Replacements in an antibody Fv against a bacterial cupin

The target is a bacterial cupin type-2 domain-containing protein. Its site for this antibody Fv is a patch of strands and adjoining loops, where hydrophobic side chains lie among charged ones.

Target sequence: MTDSIYPDLIKNLPDADIPYKGVRGKILQGENHQVIFFDIDPIGEVPAHTHGEQWGIVIEGEMHLIIGGEKKILTKGDRYHIPKGVVHSAVFKTRFFAVDIFEDKDRYKPRKK

Starting Fv: VH: QVQLQESGPGLVKPSETLSLTCTVSGFKITEGYWHWVRQAPGKGLEWLGVIYGGEGTKYNTPFTSRLTISVDTSKNQFSLKLSSVTAADTAVYYCARFGTFSNGHWGQGTLVTVSS VL: EIVLTQSPDFQSVTPKEKVTITCRASQSIYDDLHWYQQKPDQSPKLLIKHASTLESGIPSRFSGSGSGTDFTLTINSLEAEDAATYYCQQTEGVKSTFGQGTKLEIK

The predicted pose of the binder on its target:
């Protein structure tokens, strides 16, 4: 995929090993947090699940996010906060880019090369 | 491939609890949306409720006082309990998965008859 | 609660003709509308997902259109095997609802 909106500073980060079809990410690893730069196909699936606290901001595209059973429609510039343990899932209506910070410092493992 | 199969008694007495289990293979029960739907003889499809993310539940409004959906993660199963049944609860009961993009996975259905 | 109203409730149709079934939602459900076919003593079978995407293995004579509140299922050149009851389903949020169904019979 050559049409990423991310610059080389982000593209050269390690790839995240993400178990969801169509969901790609780059890892910026912190000591106590993990930041993921997402690049998601419009066929991407994030099924209902839980984890530690997550905050994110949409860079480009449209996501339909269900948090705690309530739907939010999020587009460029929108922010979202998923409290620890709250069930959430997402549908991506377009090619989608977002930056998320996770309380879980090992939310995703880097993919080996 | 996700596969779902209902199991449980086909006959339940009035005022007792209807209890069904759906066994899931090909996907983790702790992820996704897992639904119960029923169909009374000659009638349309009626959505009952959902369990999602291994713990979240929502129920169709008429059933909120009688319906419990639960999960057994060790067996990869989710279950329905419907209390205080009457003849009106006689139906074919389906378990189903309506995922983000993975829709249309249904069990075969099981007829439950409520009769003395 | 999101109510789905199908039309017609029943239709008797000649083979090879075009059939149109509508589904109207009581509020916007975007494109989160799906169409099912159900034959007697069988589970519902998914035909169309997300308003217009044909499910793998479904004949191309089936198509769907619409968004928001008004949706249409079309069967182009009806075949005898298409005699069945058809349901629309919405999955806009966590809860789901179905239309009341449309029964198609062959004349």
């Amino acid at each position: 995929m050559t049409d990423s909106i991310y610059p080389d500073l982000i593209k050269n980060l390690p790839d995240a090993d993400i178990p969801y079809k169509g969901v790609r990410g780059k890892i910026l690893q912190g000591e106590n947090h993990q930041v993921i730069f997402f690049d998601i196909d419009p066929i991407g699936e994030v099924p209902a699940h839980t984890h530690g606290e997550q905050w994110g901001i949409v860079i480009e595209g449209e996501m339909h996010l269900i948090i705690g059973g309530e739907k939010k429609i999020l587009t460029k510039g929108d922010r979202y906060h998923i409290p620890k343990g709250v069930v959430h899932s997402a549908v991506f209506k377009t090619r989608f880019f977002a930056v998320d910070i996770f309380e879980d410092k090992d939310r995703y493992k880097p993919r080996k090369k | 491939q996700v596969q779902l199969q209902e199991s449980g008694p086909g006959l339940v007495k009035p005022s007792e609890t209807l209890s069904l289990t759906c066994t899931v293979s090909g996907f983790k029960i702790t992820e996704g949306y897992w639904h119960w739907v029923r169909q009374a003889p000659g009638k349309g499809l009626e959505w009952l409720g959902v369990i999602y993310g291994g713990e979240g539940t929502k129920y169709n409004t008429p059933f909120t006082s009688r319906l419990t959906i639960s999960v057994d993660t060790s067996k990869n199963q989710f279950s329905l309990k419907l209390s205080s049944v009457t003849a009106a609860d006689t139906a074919v009961y389906y378990c189903a998965r309506f995922g983000t993009f993975s829709n249309g996975h249904w069990g075969q259905g099981t007829l439950v008859t409520v009769s003395s | 609660e999101i109510v789905l109203t199908q039309s017609p409730d029943f239709q008797s149709v000649t083979p090879k003709e075009k059939v149109t079934i509508t589904c109207r939602a009581s509020q916007s459900i975007y494109d989160d509308l799906h169409w099912y076919q159900q034959k007697p003593d069988q589970s519902p079978k998914l035909l169309i997902k997300h308003a217009s995407t044909l499910e793998s293995g479904i004949p191309s004579r089936f198509s769907g259109s619409g968004s928001g509140t008004d949706f249409t299922l079309t069967i182009n050149s009806l075949e005898a095997e298409d005699a069945a009851t058809y349901y629309c389903q919405q999955t806009e949020g966590v809860k789901s609802t179905f239309g009341q169904g449309t029964k198609l019979e062959i004349k």

Residues are numbered sequentially along each chain, with antibody positions labelled heavy or light. The structures and binding effects are all model predictions, and experiments might show something different. Each variant is made from, and compared with, the parent, meaning the best design so far.

1. What does light V94L, in CDR-L3, do to the starting design? The variant is predicted to bind more weakly. Light V94 rests against target I66 and G69, whereas with leucine the antibody cannot be placed reliably. Both side chains are hydrophobic, so the difficulty may lie in leucine's greater reach or different branching.

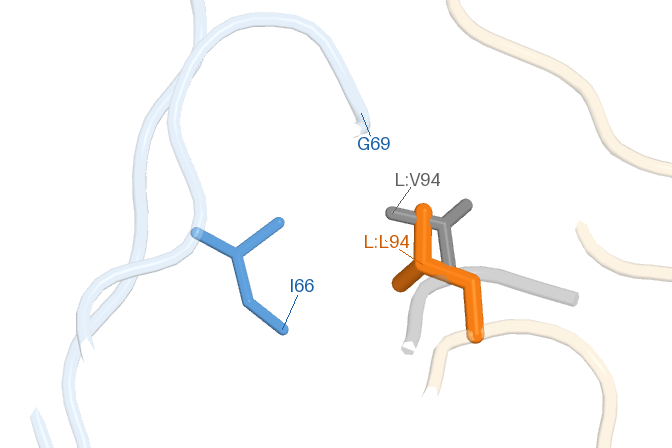
Light V94L is shown beside target I66 and G69, with the old side chain gray, the new one orange and target residues blue. In every panel, a dashed line is a polar contact in that particular model; the description keeps to bonds found in a majority of the models.

2. How does heavy G32M, in CDR-H1, fare? The modelled interface deteriorates. The glycine forms a backbone-to-backbone hydrogen bond with target A48, and the methionine variant has no dependable pose. Such a bond brings the main chains close together, plausibly leaving little room for a side chain.

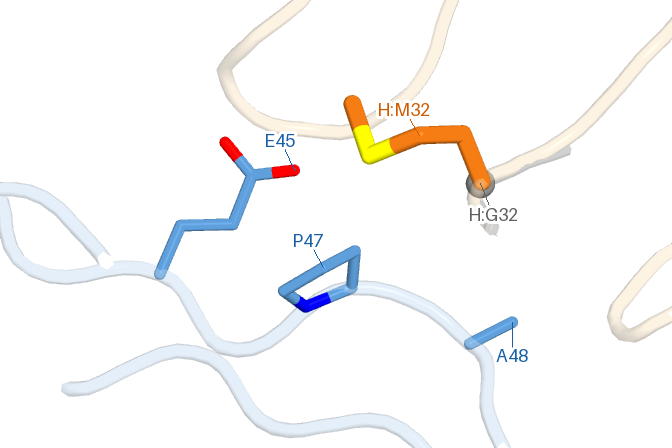
Heavy G32M is shown with target E45, P47 and A48.

3. What follows from heavy E31F, one position earlier in that loop? This variant is expected to be a weaker binder. The glutamate only grazes target Y20, P47, A48 and H49. Phenylalanine offers more nonpolar surface at the cost of the charge, but the modelled complex is too uncertain to show where the ring would sit.

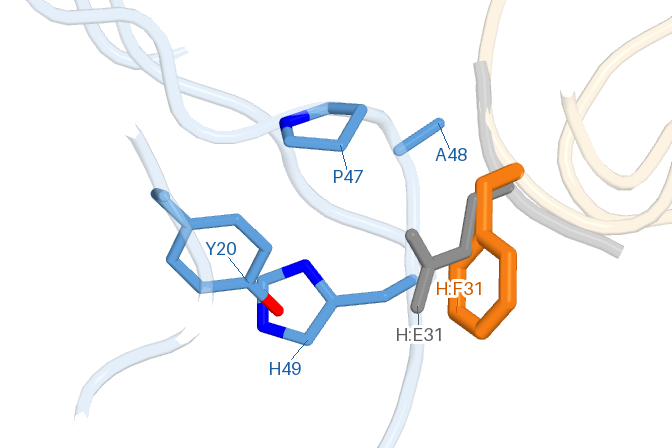
Heavy E31F is shown with target Y20, P47, A48 and H49.

4. What about the more conservative heavy E31Q? Predicted binding is again weaker. Glutamine keeps nearly the shape that brushes target Y20 and P47 through H49, yet no clear binding arrangement emerges. This suggests that the negative charge matters, although the parent shows no salt bridge at this position to explain why.

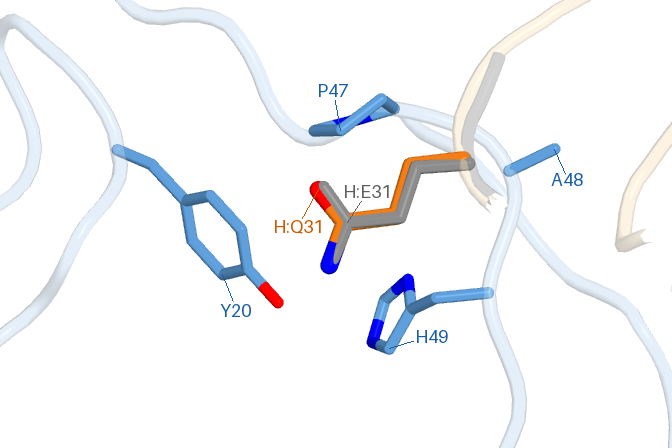
Heavy E31Q appears beside target Y20, P47, A48 and H49.

5. How does heavy E31T compare with the parent? The modelled interface deteriorates. Threonine is short, neutral and branched near the backbone, and no trustworthy pose shows what becomes of glutamate's glancing contacts around target A48. Loss of charge, shared with the phenylalanine and glutamine variants, remains a possible cause.

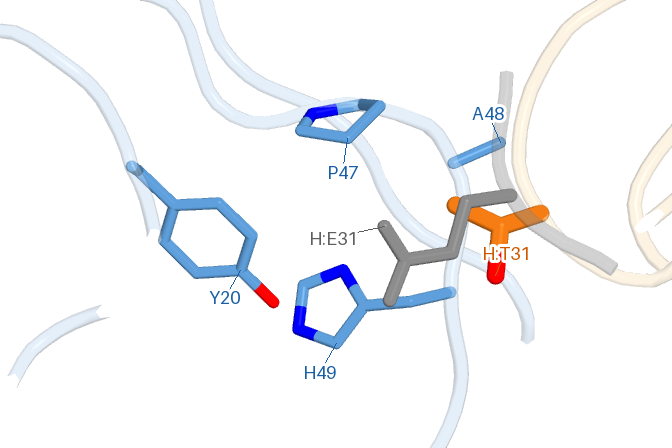
Heavy E31T is drawn with target Y20, P47, A48 and H49.

6. What happens when heavy G32Y puts an aromatic ring in CDR-H1? The variant is predicted to bind more weakly. The parent's backbone hydrogen bond to target A48 can no longer be assessed, because the docking is uncertain. Since flexible methionine and aromatic tyrosine both lose ground, the position probably depends on glycine's small size or backbone freedom.

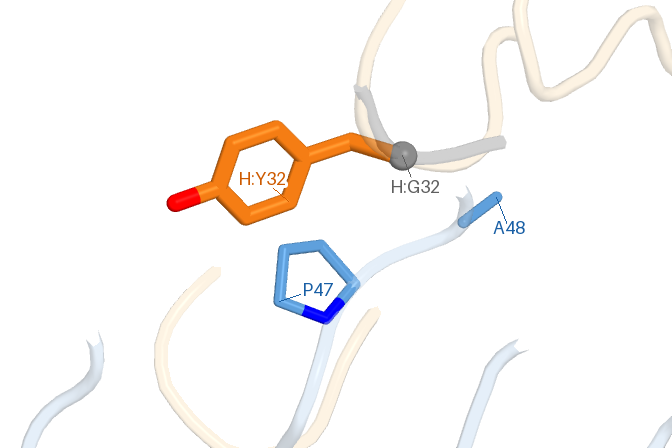
Heavy G32Y is shown beside target P47 and A48.

7. What is the effect of heavy G53V, in CDR-H2? It is expected to give a weaker binder, so the starting design remains the parent. The glycine lies just within reach of target A48, H49 and V87, while the valine variant finds no convincing placement. A branched side chain may crowd this approach or alter the loop's turn.

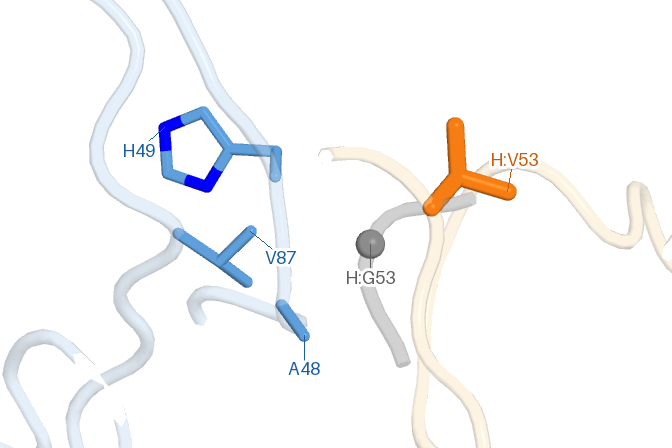
Heavy G53V is shown near target A48, H49 and V87, with the variant laid onto the parent's pose.

8. How does heavy Y52W, next door in CDR-H2, fare? The modelled interface improves, and the replacement is carried forward. Tyrosine packs against target A48 and V87, whereas tryptophan keeps V87 and exchanges A48 for G69. Its broader ring may suit the exposed backbone at that glycine. The gain comes despite losses elsewhere: heavy E55 leaves target V87, heavy T100 leaves target V91, and heavy S102 loses its backbone hydrogen bond to target E45.

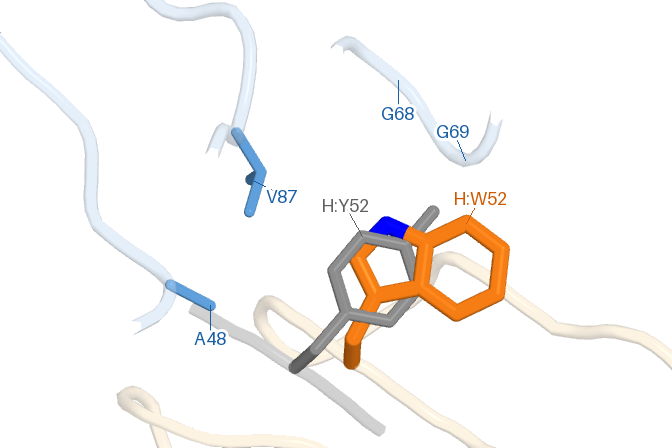
Heavy Y52W is shown with target A48, G68, G69 and V87.

9. What does light E92S, in CDR-L3, do to this new parent? Predicted binding is about the same, and the replacement is not kept. Glutamate lies against target K71, forming a salt bridge and a backbone hydrogen bond with it. Serine retains the backbone bond and trades the packing and salt bridge for an ordinary hydrogen bond. The charge therefore seems dispensable here when polar contact remains.

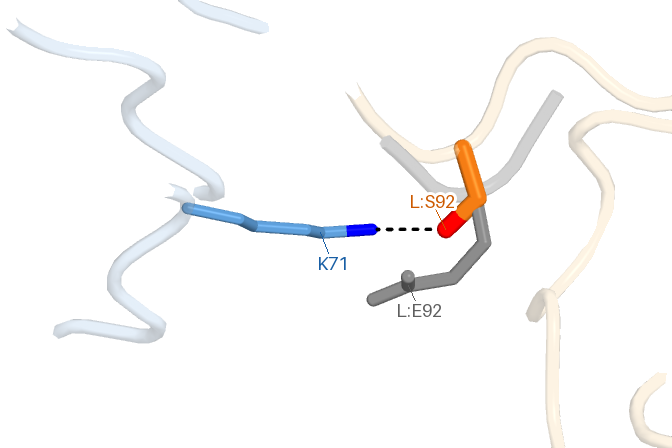
Light E92S is shown beside target K71.

10. What comes of heavy E31S, a small polar replacement in CDR-H1? The variant is expected to be a much weaker binder. In this parent the glutamate merely brushes target A48, and with serine the pose is unresolved. So slight a contact does not explain so large a loss. An influence on loop shape or longer-range electrostatics would fit all the replacements tried here.

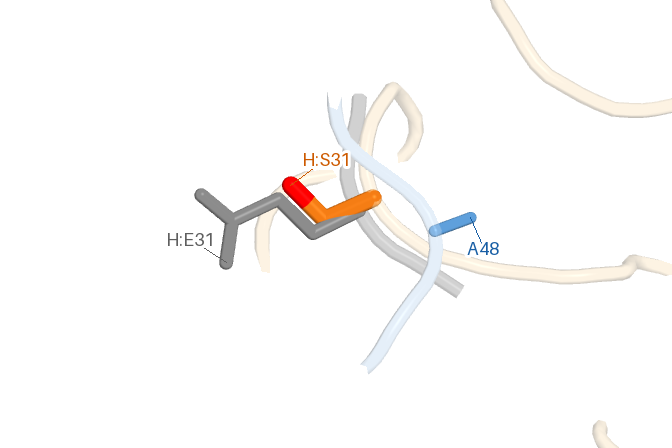
Heavy E31S is shown beside target A48.

11. How does CDR-L3 respond to light V94F? The modelled interface deteriorates sharply. Valine still sits against target I66 and G69 in the parent, but the phenylalanine variant cannot be positioned with confidence. Taken with the leucine result, this suggests a spot that fits a compact hydrophobic side chain and has little space for more.

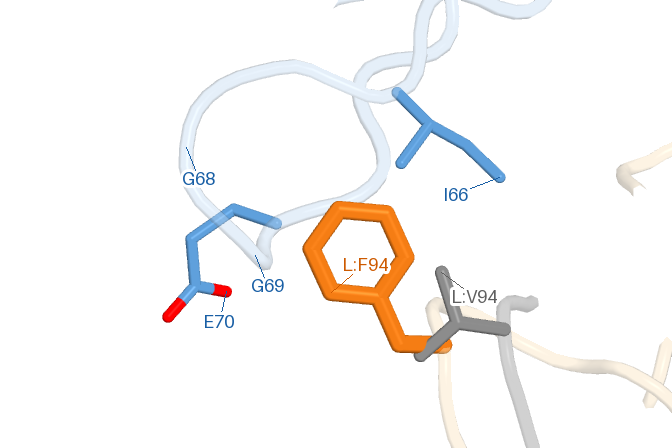
Light V94F is drawn with target I66, G68, G69 and E70.

12. What does heavy F101I, in CDR-H3, change? Predicted binding holds roughly level, and the parent keeps phenylalanine. The ring packs against target E45, while isoleucine touches both E45 and P47. Heavy S102 regains its backbone hydrogen bond to target E45, and light H50 also bonds to that glutamate. These additions bring no clear advantage, but the result suggests that an aromatic ring is not required.

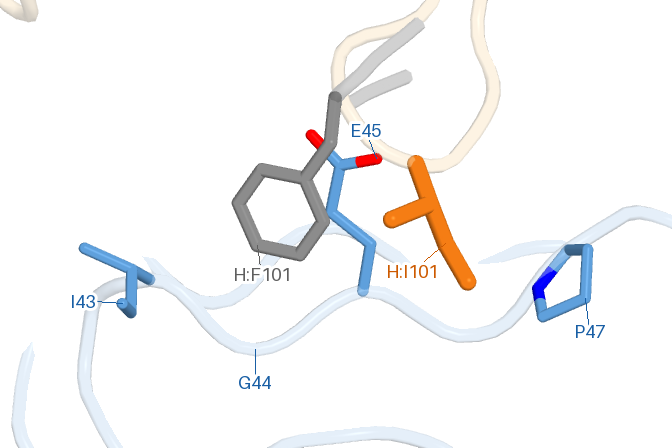
Heavy F101I is shown with target I43, G44, E45 and P47.

13. What is the outcome of light D31W, in CDR-L1? The variant is predicted to bind far more weakly. Aspartate forms a salt bridge with target K93, and the tryptophan variant yields no reliable complex. A bulky neutral ring cannot provide that charge pairing, though this replacement alone does not separate lost charge from added bulk.

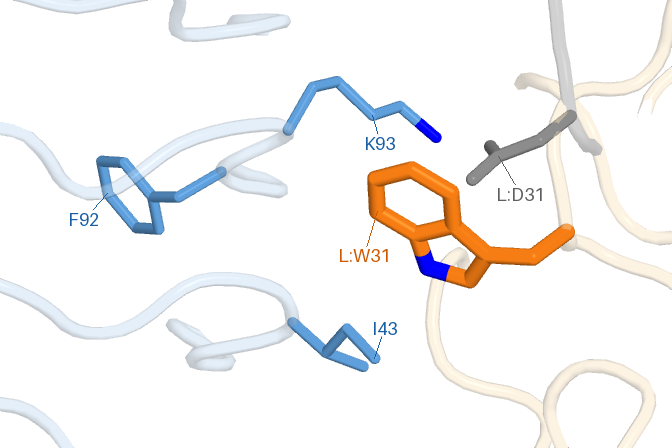
Light D31W is shown with target I43, F92 and K93.

14. How does heavy F98Q, near the start of CDR-H3, fare? It is expected to be a much stronger binder and becomes the parent, retaining heavy Y52W. Phenylalanine has no consistent target contact, and glutamine only skims target I66. Elsewhere, heavy Y33 gains packing with target V87 and a hydrogen bond to the target S89 backbone, while heavy K58 bonds to the target G69 backbone. Heavy F101 leaves target E45, light V94 leaves target I66, and light D32 loses its salt bridge to target K93. The benefit is probably indirect, arising from a change in how the loops sit on the site.

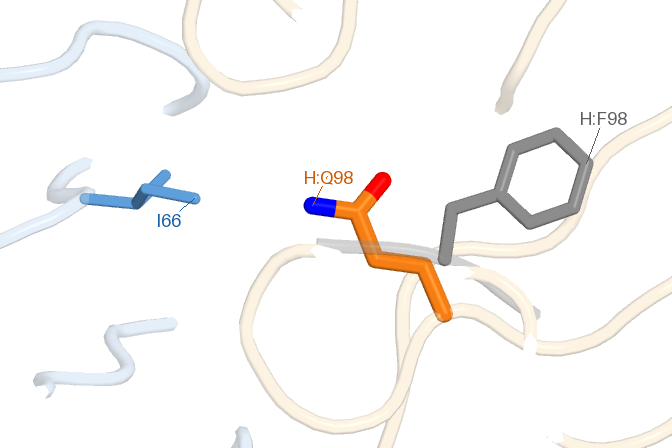
Heavy F98Q is shown near target I66, with the earlier binder laid onto the variant's pose.

15. What happens with heavy T100F, further along CDR-H3? The modelled interface deteriorates greatly. Threonine hydrogen-bonds to target E45, packs against target V91 and bonds through its backbone to target S89. Phenylalanine keeps only the backbone bond and lies instead against target E45, V46 and P47. Heavy Y33 also loses its packing with target S89 and its bond to that residue's backbone. Threonine's small size and hydroxyl apparently suit this partly polar spot better than a large ring.

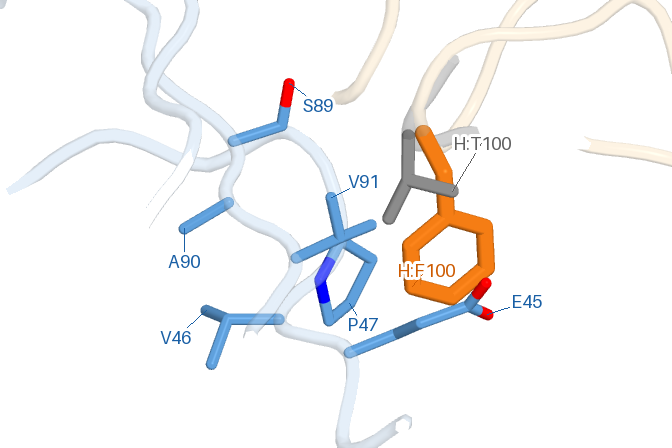
Heavy T100F is shown with target E45, V46, P47, S89, A90 and V91.

16. What does heavy Y33T, in CDR-H1, do? The variant is predicted to bind much more weakly. Tyrosine spans target A48, I66, V87 and S89, hydrogen-bonding to both the side chain and backbone of S89. Threonine makes only faint contact with target A48 and V87. It also carries a hydroxyl, but seems too short to replace the ring's reach and packing surface.

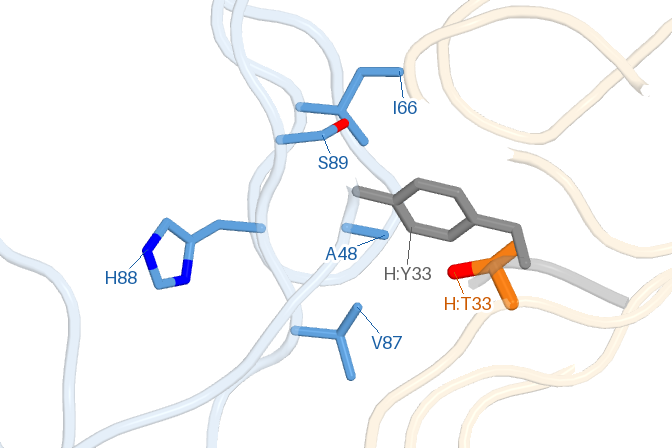
Heavy Y33T is shown with target A48, I66, V87, H88 and S89.

17. What results when heavy F101G removes a CDR-H3 side chain? Predicted binding is essentially unchanged, and the parent stands. Phenylalanine now lies against target H64, I66, K71, A90 and V91, whereas glycine scarcely reaches I66. Meanwhile heavy E31 gains packing with target T50, and heavy Y33 shifts its packing and hydrogen bonding from target S89 to G68. These adjustments may compensate, or the ring may contribute less than its contacts imply.

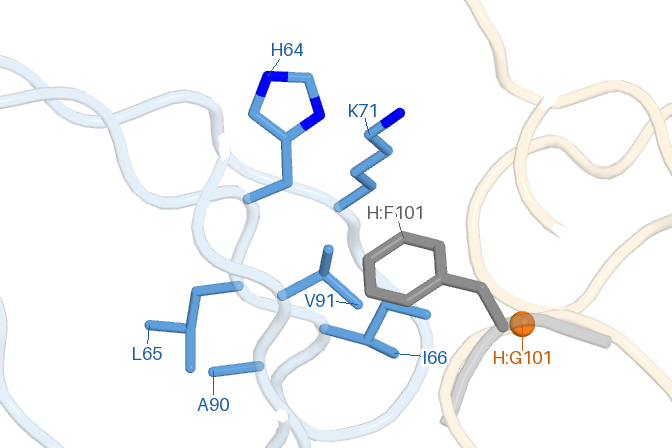
Heavy F101G is shown with target H64, L65, I66, K71, A90 and V91.

18. How does heavy G104D, toward the end of CDR-H3, compare? It is predicted to bind more tightly and is carried forward. Neither glycine nor aspartate contacts the target consistently. Heavy E31 gains packing with target T50, and heavy Y33 leaves target S89 to pack against G68 and bond to its backbone. The same shifts accompany heavy F101G without benefit, so the contacts do not explain the gain. Aspartate might steady the loop.

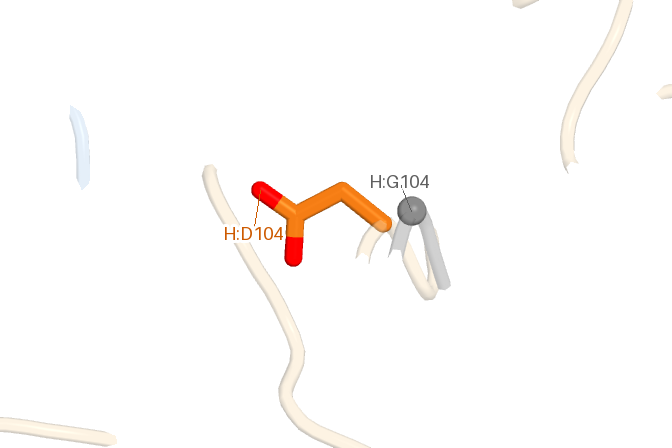
Heavy G104D is shown with no target residue close enough to be drawn.

The best design overall is heavy Y52W+F98Q+G104D with the light chain unchanged. It is expected to be a much stronger binder than the start, and its interface is modelled with confidence.

Final Fv: VH: QVQLQESGPGLVKPSETLSLTCTVSGFKITEGYWHWVRQAPGKGLEWLGVIWGGEGTKYNTPFTSRLTISVDTSKNQFSLKLSSVTAADTAVYYCARQGTFSNDHWGQGTLVTVSS VL: EIVLTQSPDFQSVTPKEKVTITCRASQSIYDDLHWYQQKPDQSPKLLIKHASTLESGIPSRFSGSGSGTDFTLTINSLEAEDAATYYCQQTEGVKSTFGQGTKLEIK

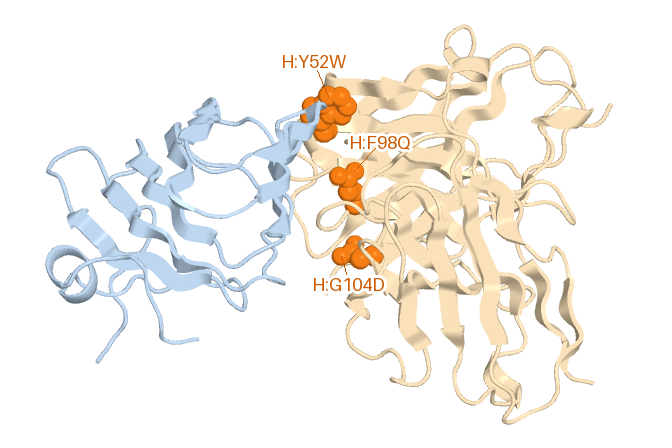
The whole final complex is shown with the target pale blue, the binder pale orange and the side chains of heavy Y52W+F98Q+G104D as orange spheres.

The predictions favor large aromatics at heavy 33 and 52, with tyrosine covering target A48, I66, G68 and V87, and tryptophan covering target G68, G69 and V87. They also favor a small polar threonine at heavy 100, beside target E45 and V91. Around this core, light D31 and D32 pair with target K93 and K71, and light K49 and heavy K58 pair with target E45 and E70, although of these only light D31 is probed by a replacement. Glutamine at heavy 98 and aspartate at heavy 104 are preferred despite little or no direct contact, perhaps because they shape CDR-H3.

The predictions also favor keeping glutamate at heavy 31, glycine at heavy 32 and 53, and compact valine at light 94. Heavy 101 tolerates isoleucine or glycine, and light 92 tolerates serine, in the parents where they are tried. The changes to avoid are added bulk at heavy 32, 53 or 100 or at light 94, a short side chain at heavy 33, and loss of the acidic residue at position 31 of either chain.